# Reshaping a nanobody against a copper amine oxidase-like N-terminal domain

The target is a copper amine oxidase-like N-terminal domain-containing protein from Caldisericota, possibly just one domain of it.

Target sequence: MLVNDKFIDTDAAPVIINSRTLVPIRFISEALGANVQWFDKDKKVLIRLKNTEVSLFIENPKAYVDGKEVTIDPQNSKVVPIIIGGRTFVPIRFISEAFGANVQWDPFLRQVTITLEG

Starting nanobody: QVQLVESGGGLVQAGGSLRLSCAASGRSISTYNMAWFRQAPGKEREFVAAVLNTGIIRYADSVKGRFTISRDNAKNTVFLQMNSLKPEDTAVYYCAAITPGGNYYPPEYYDYWGQGTQVTVSS

Modelled complex:
């Protein structure tokens, strides 16, 4: 897994589900330096980086960015945050766009590259 | 192909307001990330605001709290409400479209552009 042109070792590989790449939430906290909190009652993931706050809900196609409701993938409502093997996975494209990152996916190498830009 | 046409520019006194519109044709904007850029004389085209197809909205720091971007997919139109205008907001304003999933800040990544509408803010 590459982030900011550096290879990041993660304890879980990205997965492709419904034609979209999902990554472990721990990757987001470690790679982007984001603060990540889990709320078991709501099945909610809260991600903060700088002045941006993102709330995601397991198996829900809706999310909140800075308190405003948004759609994770308007072209495919099946793209949702999920739990696999006790780990939370989130759609990398949505997260990258919410935090202004540049996302590249190489399906042949099964490799995701993220570059933060501002 | 998507054709974009801006309107609503003009001359306004500092502190005033203008509302820009960007009418799209050819394809629905529902599948695009939409943005406004501006270019003052002698300067590079700079990012103003974006509204992504997800509903995510971003602003340049220089316009936060003063400008509001919105989209109406049913009318195939994007808007930029500009309040508390300053002379340094004087520029040609461009509407632009790009497919989702990439960086939306650099102007060179956008595939479709309007012709621009002039905004002039007098002191």
């Amino acid at each position: 897994m590459l982030v900011n042109d550096k290879f990041i070792d993660t304890d879980a590989a990205p997965v492709i589900i419904n034609s979209r790449t999902l990554v472990p939430i721990r990757f987001i906290s470690e790679a982007l330096g984001a603060n990540v909190q889990w709320f078991d009652k709501d099945k909610k993931v809260l991600i903060r980086l700088k002045n941006t706050e993102v709330s995601l809900f397991i198996e829900n196609p809706k999310a909140y960015v800075d308190g405003k409701e948004v759609t994770i993938d308007p072209q495919n409502s099946k793209v949702v945050p999920i739990i696999i093997g006790g780990r939370t996975f989130v759609p990398i494209r949505f997260i990258s766009e919410a935090f202004g990152a540049n996302v590249q996916w190489d399906p042949f190498l099964r490799q995701v590259t993220i570059t933060l830009e501002g | 192909q998507v054709q974009l046409v801006e309107s609503g520019g003009g001359l306004v006194q500092a502190g005033g307001s203008l509302r820009l519109s960007c009418a799209a044709s050819g394809r629905s904007i529902s599948t695009y990330n939409m943005a406004w850029f501006r270019q003052a004389p002698g300067k590079e085209r700079e990012f103003v605001a974006a509204v992504l197809n997800t509903g995510i909205i971003r602003y340049a720091d220089s316009v936060k709290g003063r400008f509001t971007i919105s989209r109406d997919n049913a009318k195939n139109t994007v808007f930029l409400q500009m309040n508390s205008l300053k002379p340094e907001d004087t520029a040609v304003y461009y509407c632009a479209a790009i497919t989702p999933g990439g960086n939306y800040y650099p102007p060179e990544y956008y595939d479709y552009w309007g012709q621009g509408t002039q905004v002039t803010v007098s002191s």

Every structure and outcome here is a computational prediction, with no laboratory measurement behind it. Residues are numbered sequentially along each chain, not by an antibody scheme.

## The site

The nanobody sits against the target's helical residues Phe94, Glu97 and Ala98. Its second binding loop, CDR2, also reaches the target's strand residues Val65 and Thr71 and loop residue Pro74. CDR3 extends toward target Glu117, and all three binding loops meet target Glu97.

## p.Gly55Ile

Binder Gly55, in CDR2, only grazes target Val70. With isoleucine here, the mutant underperforms the starting design in silico by a wide margin and is dropped. It has no reliable pose, perhaps because the loop needs glycine's small size or backbone freedom.

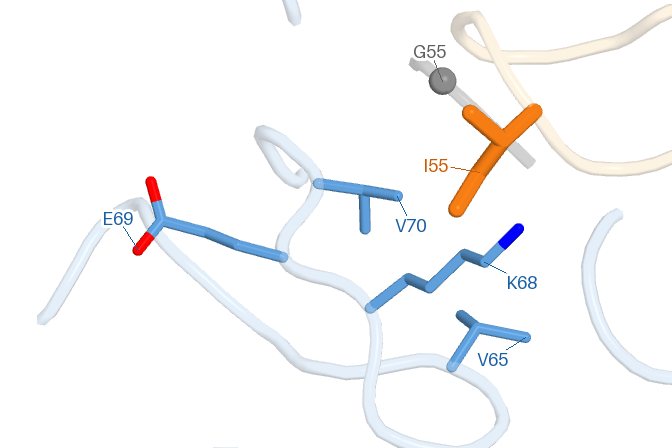
The p.Gly55Ile change near target Val65 and Val70, with the old residue gray, the new one orange and the target's residues blue. Throughout, dashed lines are the polar contacts of just the one model drawn; a bond that most other predictions lack is treated as absent in the text.

## p.Arg58Lys

Binder Arg58 forms a salt bridge with target Asp66 and a hydrogen bond to the backbone of target Ala98. The lysine mutant outperforms the start in silico, becoming the best design so far.

Lys58 keeps the backbone bond and trades the salt bridge for a hydrogen bond to target Thr52. Elsewhere, binder Tyr105 gains packing against target Glu117, while binder Thr31 loosens from target Gln75. Lysine's compact charged tip may fit this spot better.

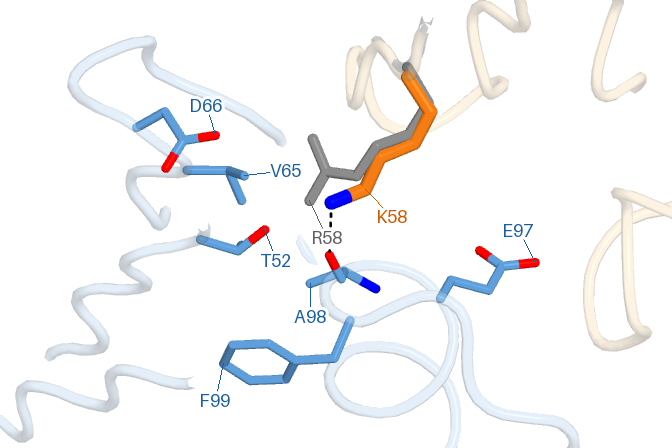
The p.Arg58Lys change among target Thr52, Asp66 and Ala98.

## p.Thr31Gly + p.Thr54Ser + p.Gly102Arg + p.Pro106Arg

Binder Thr54 shares a backbone-to-backbone hydrogen bond with target Thr71 and rests against target Thr71 and Pro74. Binder Thr31 and Gly102 brush target Gln75 and Glu97 respectively, and binder Pro106 has no stable contact. Together, the changes outperform the best design so far in silico, and all four carry forward.

Arg106 forms a salt bridge with target Glu117, and Ser54 keeps the backbone bond. Gly31 stays peripheral, and Arg102 finds no steady partner. The new charge pair is a plausible explanation, but no change is isolated here.

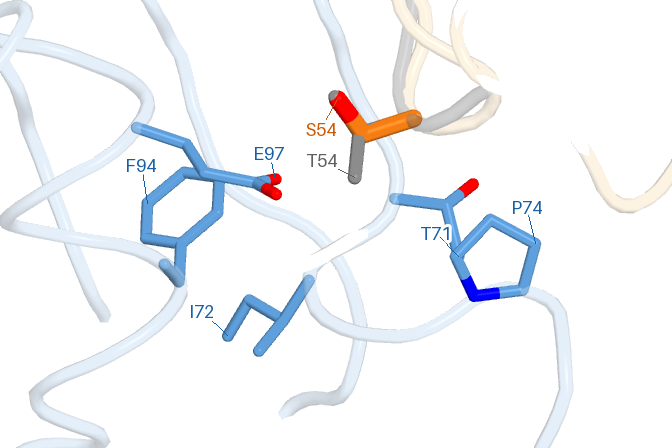
The p.Thr54Ser change beside target Thr71 and Pro74.

## p.Ser30Gln + p.Gly31Tyr + p.Ser54His + p.Arg106Lys

In the binder, Ser30 has no steady partner, Gly31 grazes target Gln75, Ser54 meets target Thr71 and Pro74, and Arg106 pairs with target Glu117. This combination underperforms in silico and is set aside.

Gln30 brushes target Gln75 and Tyr31 packs against it. His54 contacts target Pro74, Phe94 and Glu97 but loses the backbone bond, while Lys106 hardly reaches target Glu117. The lost bond and salt bridge may outweigh the added contacts.

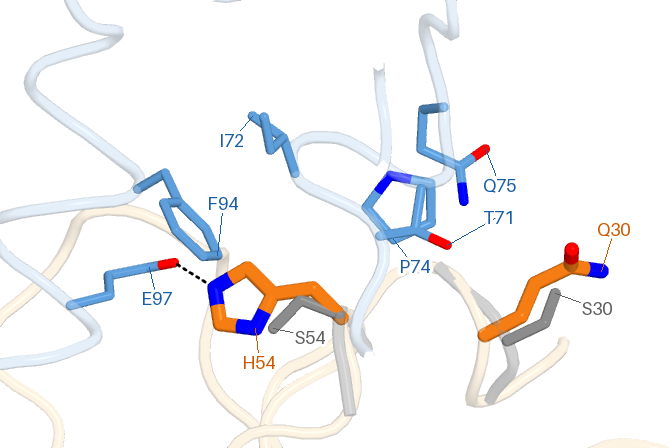
The p.Ser54His and p.Ser30Gln changes with target Thr71, Pro74, Gln75, Phe94 and Glu97.

## p.Ser54Asp

Aspartate replaces binder Ser54, which bonds to the backbone of target Thr71 and leans on target Pro74. In silico, the mutant underperforms severely and is discarded. No dependable pose emerges. A negative charge is probably costly so near the target's hydrophobic Phe94 and acidic Glu97.

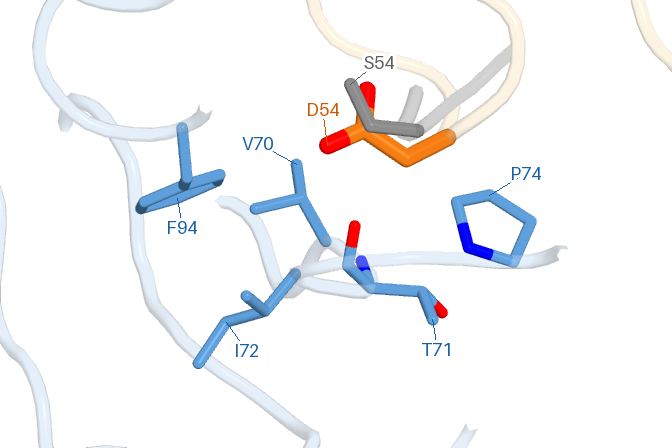
The p.Ser54Asp change laid onto the earlier design's pose, near target Thr71, Pro74 and Phe94.

## p.Lys58Leu

Binder Lys58 hydrogen-bonds to target Thr52 and the backbone of target Ala98, also packing against that alanine. Leucine greatly underperforms in silico, so lysine stays. The pose becomes uncertain. Unlike lysine or arginine, leucine has no side-chain hydrogen bond donor, which this position seems to need.

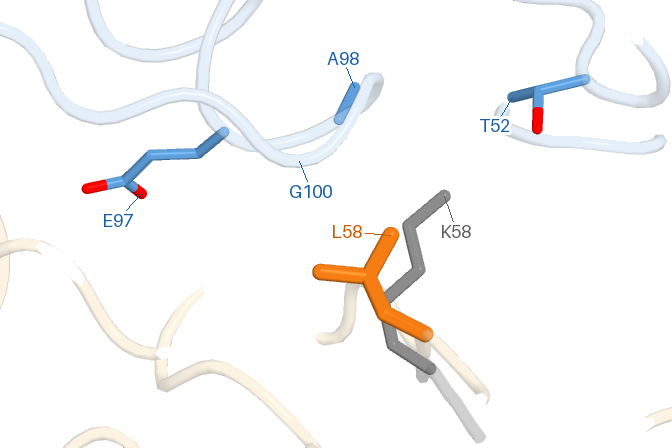
The p.Lys58Leu change near target Thr52 and Ala98.

## p.Ser30Lys + p.Gly31Phe + p.Ser54Phe + p.Tyr105Phe

Binder Ser30 and Gly31 make little or no contact, binder Ser54 meets target Thr71 and Pro74, and binder Tyr105 lies against target Gly100 and Gly118. The mutant underperforms heavily in silico, and none of its changes is kept. It cannot be placed with confidence. Crowding at binder position 54 is one possible cause, though any of the four could contribute.

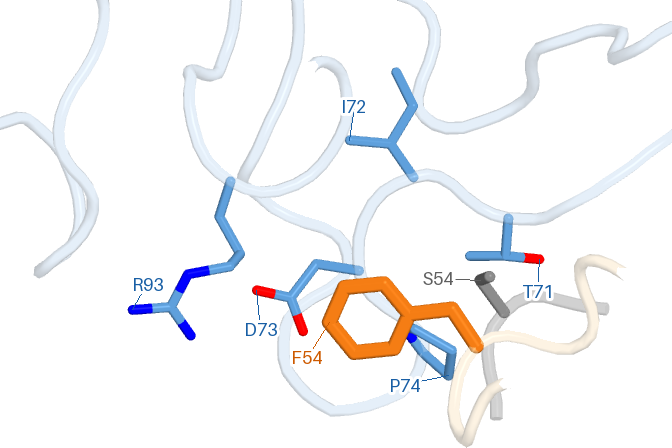
The p.Ser54Phe change with target Thr71, Pro74 and Arg93.

## p.Ser54Gly

Glycine removes the binder Ser54 side chain, which rests on target Pro74. The result is about level in silico, and serine stays. Gly54 retains the backbone bond to target Thr71, suggesting that this bond matters more than serine's hydroxyl.

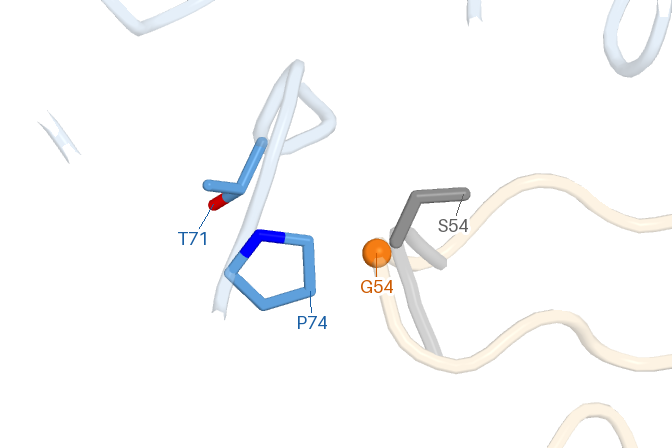
The p.Ser54Gly change beside target Thr71 and Pro74.

## p.Asn53Asp

Binder Asn53 packs against target Pro74. Aspartate, similar in shape but negatively charged, outperforms it in silico and joins the best design so far.

Asp53 keeps that packing and adds a hydrogen bond to target Gln75, although binder Ser54 loses its packing against target Pro74. The carboxylate is a good hydrogen bond acceptor, which likely suits the glutamine.

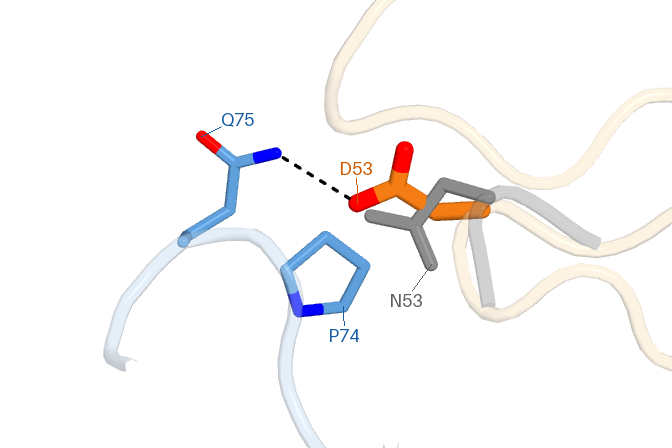
The p.Asn53Asp change facing target Pro74 and Gln75.

## p.Ile57Leu

Binder Ile57 has no lasting contact with the target. Swapping it for leucine makes little difference in silico and is not adopted. Leu57 does reach target Lys68, but this contact apparently adds little.

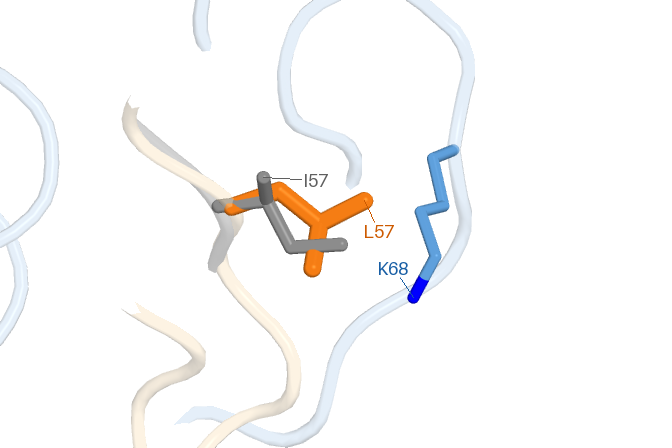
The p.Ile57Leu change next to target Lys68.

## p.Pro100Leu

Binder Pro100, in CDR3, lightly touches target Arg93 and Glu97. The leucine mutant roughly matches the best design so far in silico, so proline remains. Leu100 packs against target Arg93, a gain that may be offset by losing proline's rigidity.

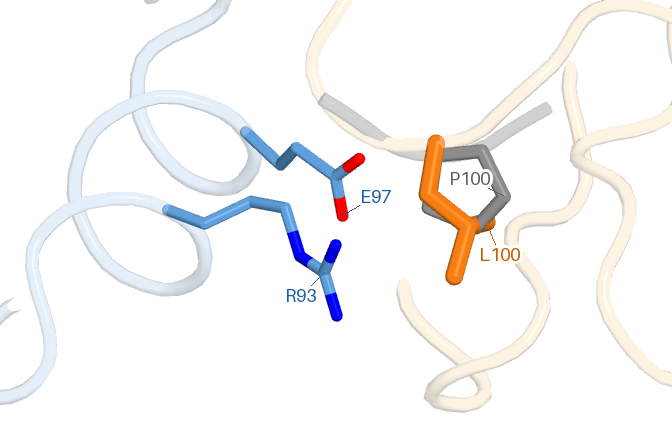
The p.Pro100Leu change near target Arg93 and Glu97.

## p.Ser54Thr

Binder Ser54 now holds the target only through its backbone bond to Thr71. Restoring the original threonine is about neutral in silico, and serine is retained. Thr54 keeps the bond and adds packing against target Thr71 and Pro74. The tie hints that the earlier four-change gain arose at other positions.

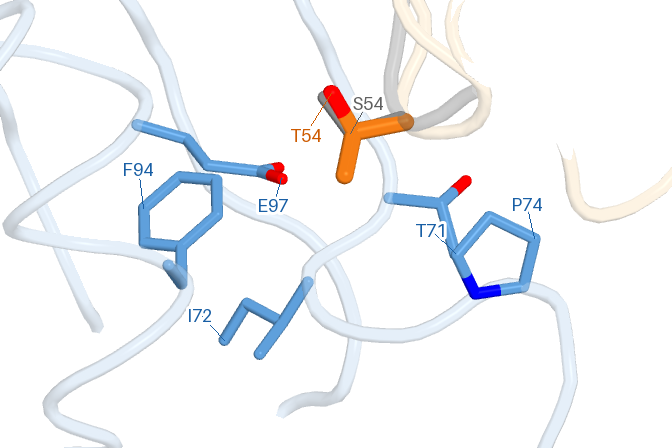
The p.Ser54Thr change with target Thr71, Pro74 and Phe94.

## p.Ser54Gly alongside Asp53

Glycine again replaces binder Ser54, the backbone partner of target Thr71, this time next to binder Asp53. The two designs perform similarly in silico, leaving serine in place. The backbone bond persists, and binder Ile56 gains contact with target Glu97. Glycine, serine and threonine appear interchangeable here.

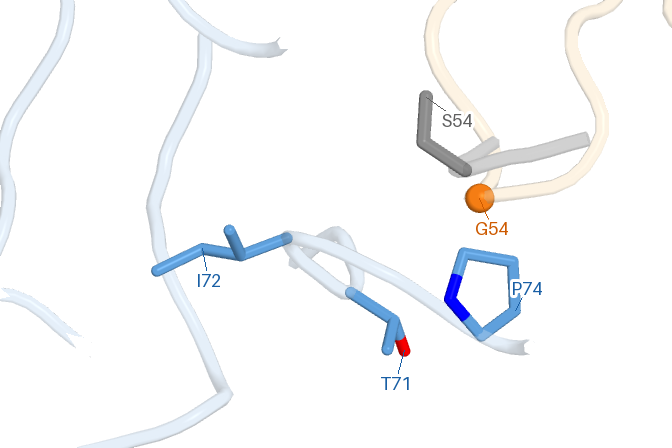
The p.Ser54Gly change near target Thr71, Ile72 and Pro74.

## p.Tyr105Lys

Binder Tyr105 lies against target Gly100 and Glu117. With lysine instead, the design underperforms in silico, so tyrosine is kept. Despite the nearby acid, Lys105 makes no stable contact. A broad ring probably covers this surface better than a flexible charged chain.

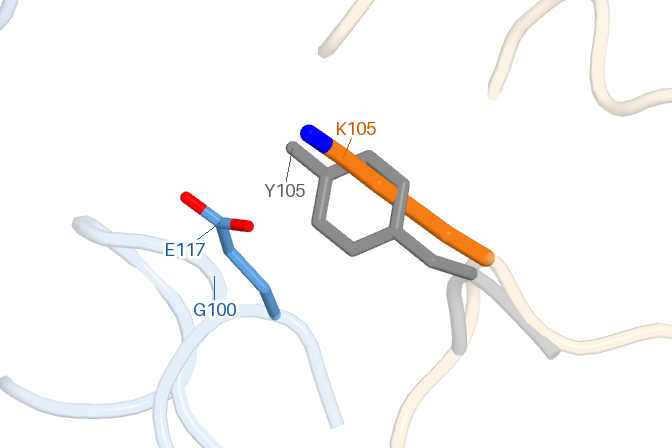
The p.Tyr105Lys change near target Gly100 and Glu117.

## p.Asp53Leu

Binder Asp53 rests on target Pro74 and hydrogen-bonds to target Gln75. Leucine underperforms in silico and is not carried forward. It packs against both residues but loses the hydrogen bond, suggesting that polar pairing is worth more here than hydrophobic contact.

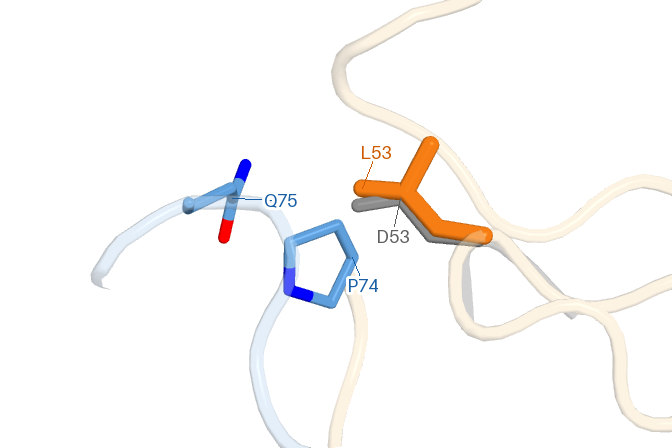
The p.Asp53Leu change beside target Pro74 and Gln75.

## p.Asn103Phe

Binder Asn103 hydrogen-bonds to target Glu117. In silico, the phenylalanine mutant underperforms, and asparagine stays.

Phe103 spreads over target Ala101, Asn102, Thr115, Leu116 and Glu117, and its backbone bonds to target Asn102. Binder Gly101 also gains a backbone bond with target Val103. These added contacts do not explain the result, though losing the hydrogen bond to target Glu117 may matter.

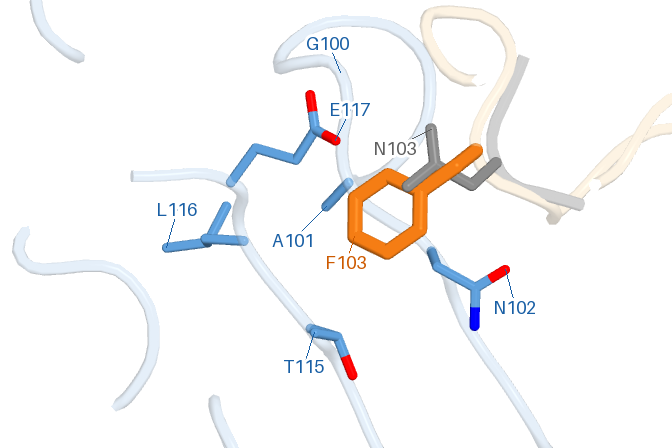
The p.Asn103Phe change among target Ala101, Asn102, Thr115, Leu116 and Glu117.

## The resulting design

The best design overall carries p.Thr31Gly + p.Asn53Asp + p.Thr54Ser + p.Arg58Lys + p.Gly102Arg + p.Pro106Arg. It far outperforms the start in silico, and its interface is predicted with confidence.

Final sequence: QVQLVESGGGLVQAGGSLRLSCAASGRSISGYNMAWFRQAPGKEREFVAAVLDSGIIKYADSVKGRFTISRDNAKNTVFLQMNSLKPEDTAVYYCAAITPGRNYYRPEYYDYWGQGTQVTVSS

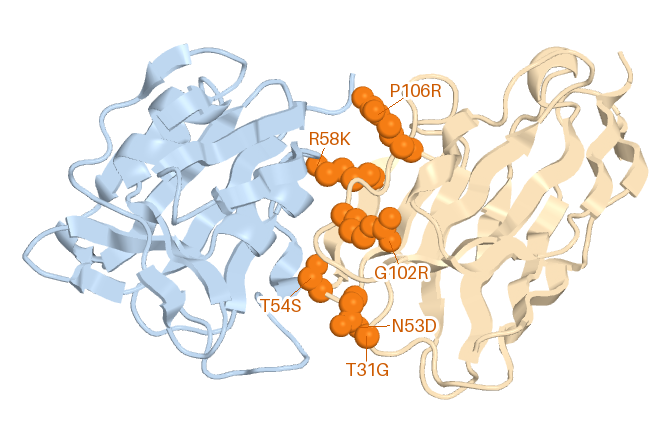
The whole final complex, with the target pale blue, the binder pale orange and side chains that differ from the start as orange spheres.

## What this target wants

In the binder's CDR2, the predictions favor aspartate at 53 for target Gln75, a small uncharged residue at 54 that preserves the backbone bond to target Thr71, and glycine at 55. At 58, they favor lysine, donating hydrogen bonds to target Thr52 and Ala98.

Binder Ile56 covers the target's hydrophobic Val65, Val70, Phe94 and Ala98, while binder Asn33, Leu52, Gly101 and Tyr104 surround target Glu97. These positions are never varied, so their importance rests on modelled contacts alone.

Around target Glu117, the predictions favor a polar asparagine at binder position 103, an aromatic tyrosine at 105 and probably arginine at 106, which is tested only alongside other changes.

They disfavor isoleucine at binder position 55, negative charge and possibly large rings at 54, lysine at 105, and hydrophobic replacements for the hydrogen-bonding residues at 53, 58 and 103. Extra packing alone does not reliably improve predicted binding at this site.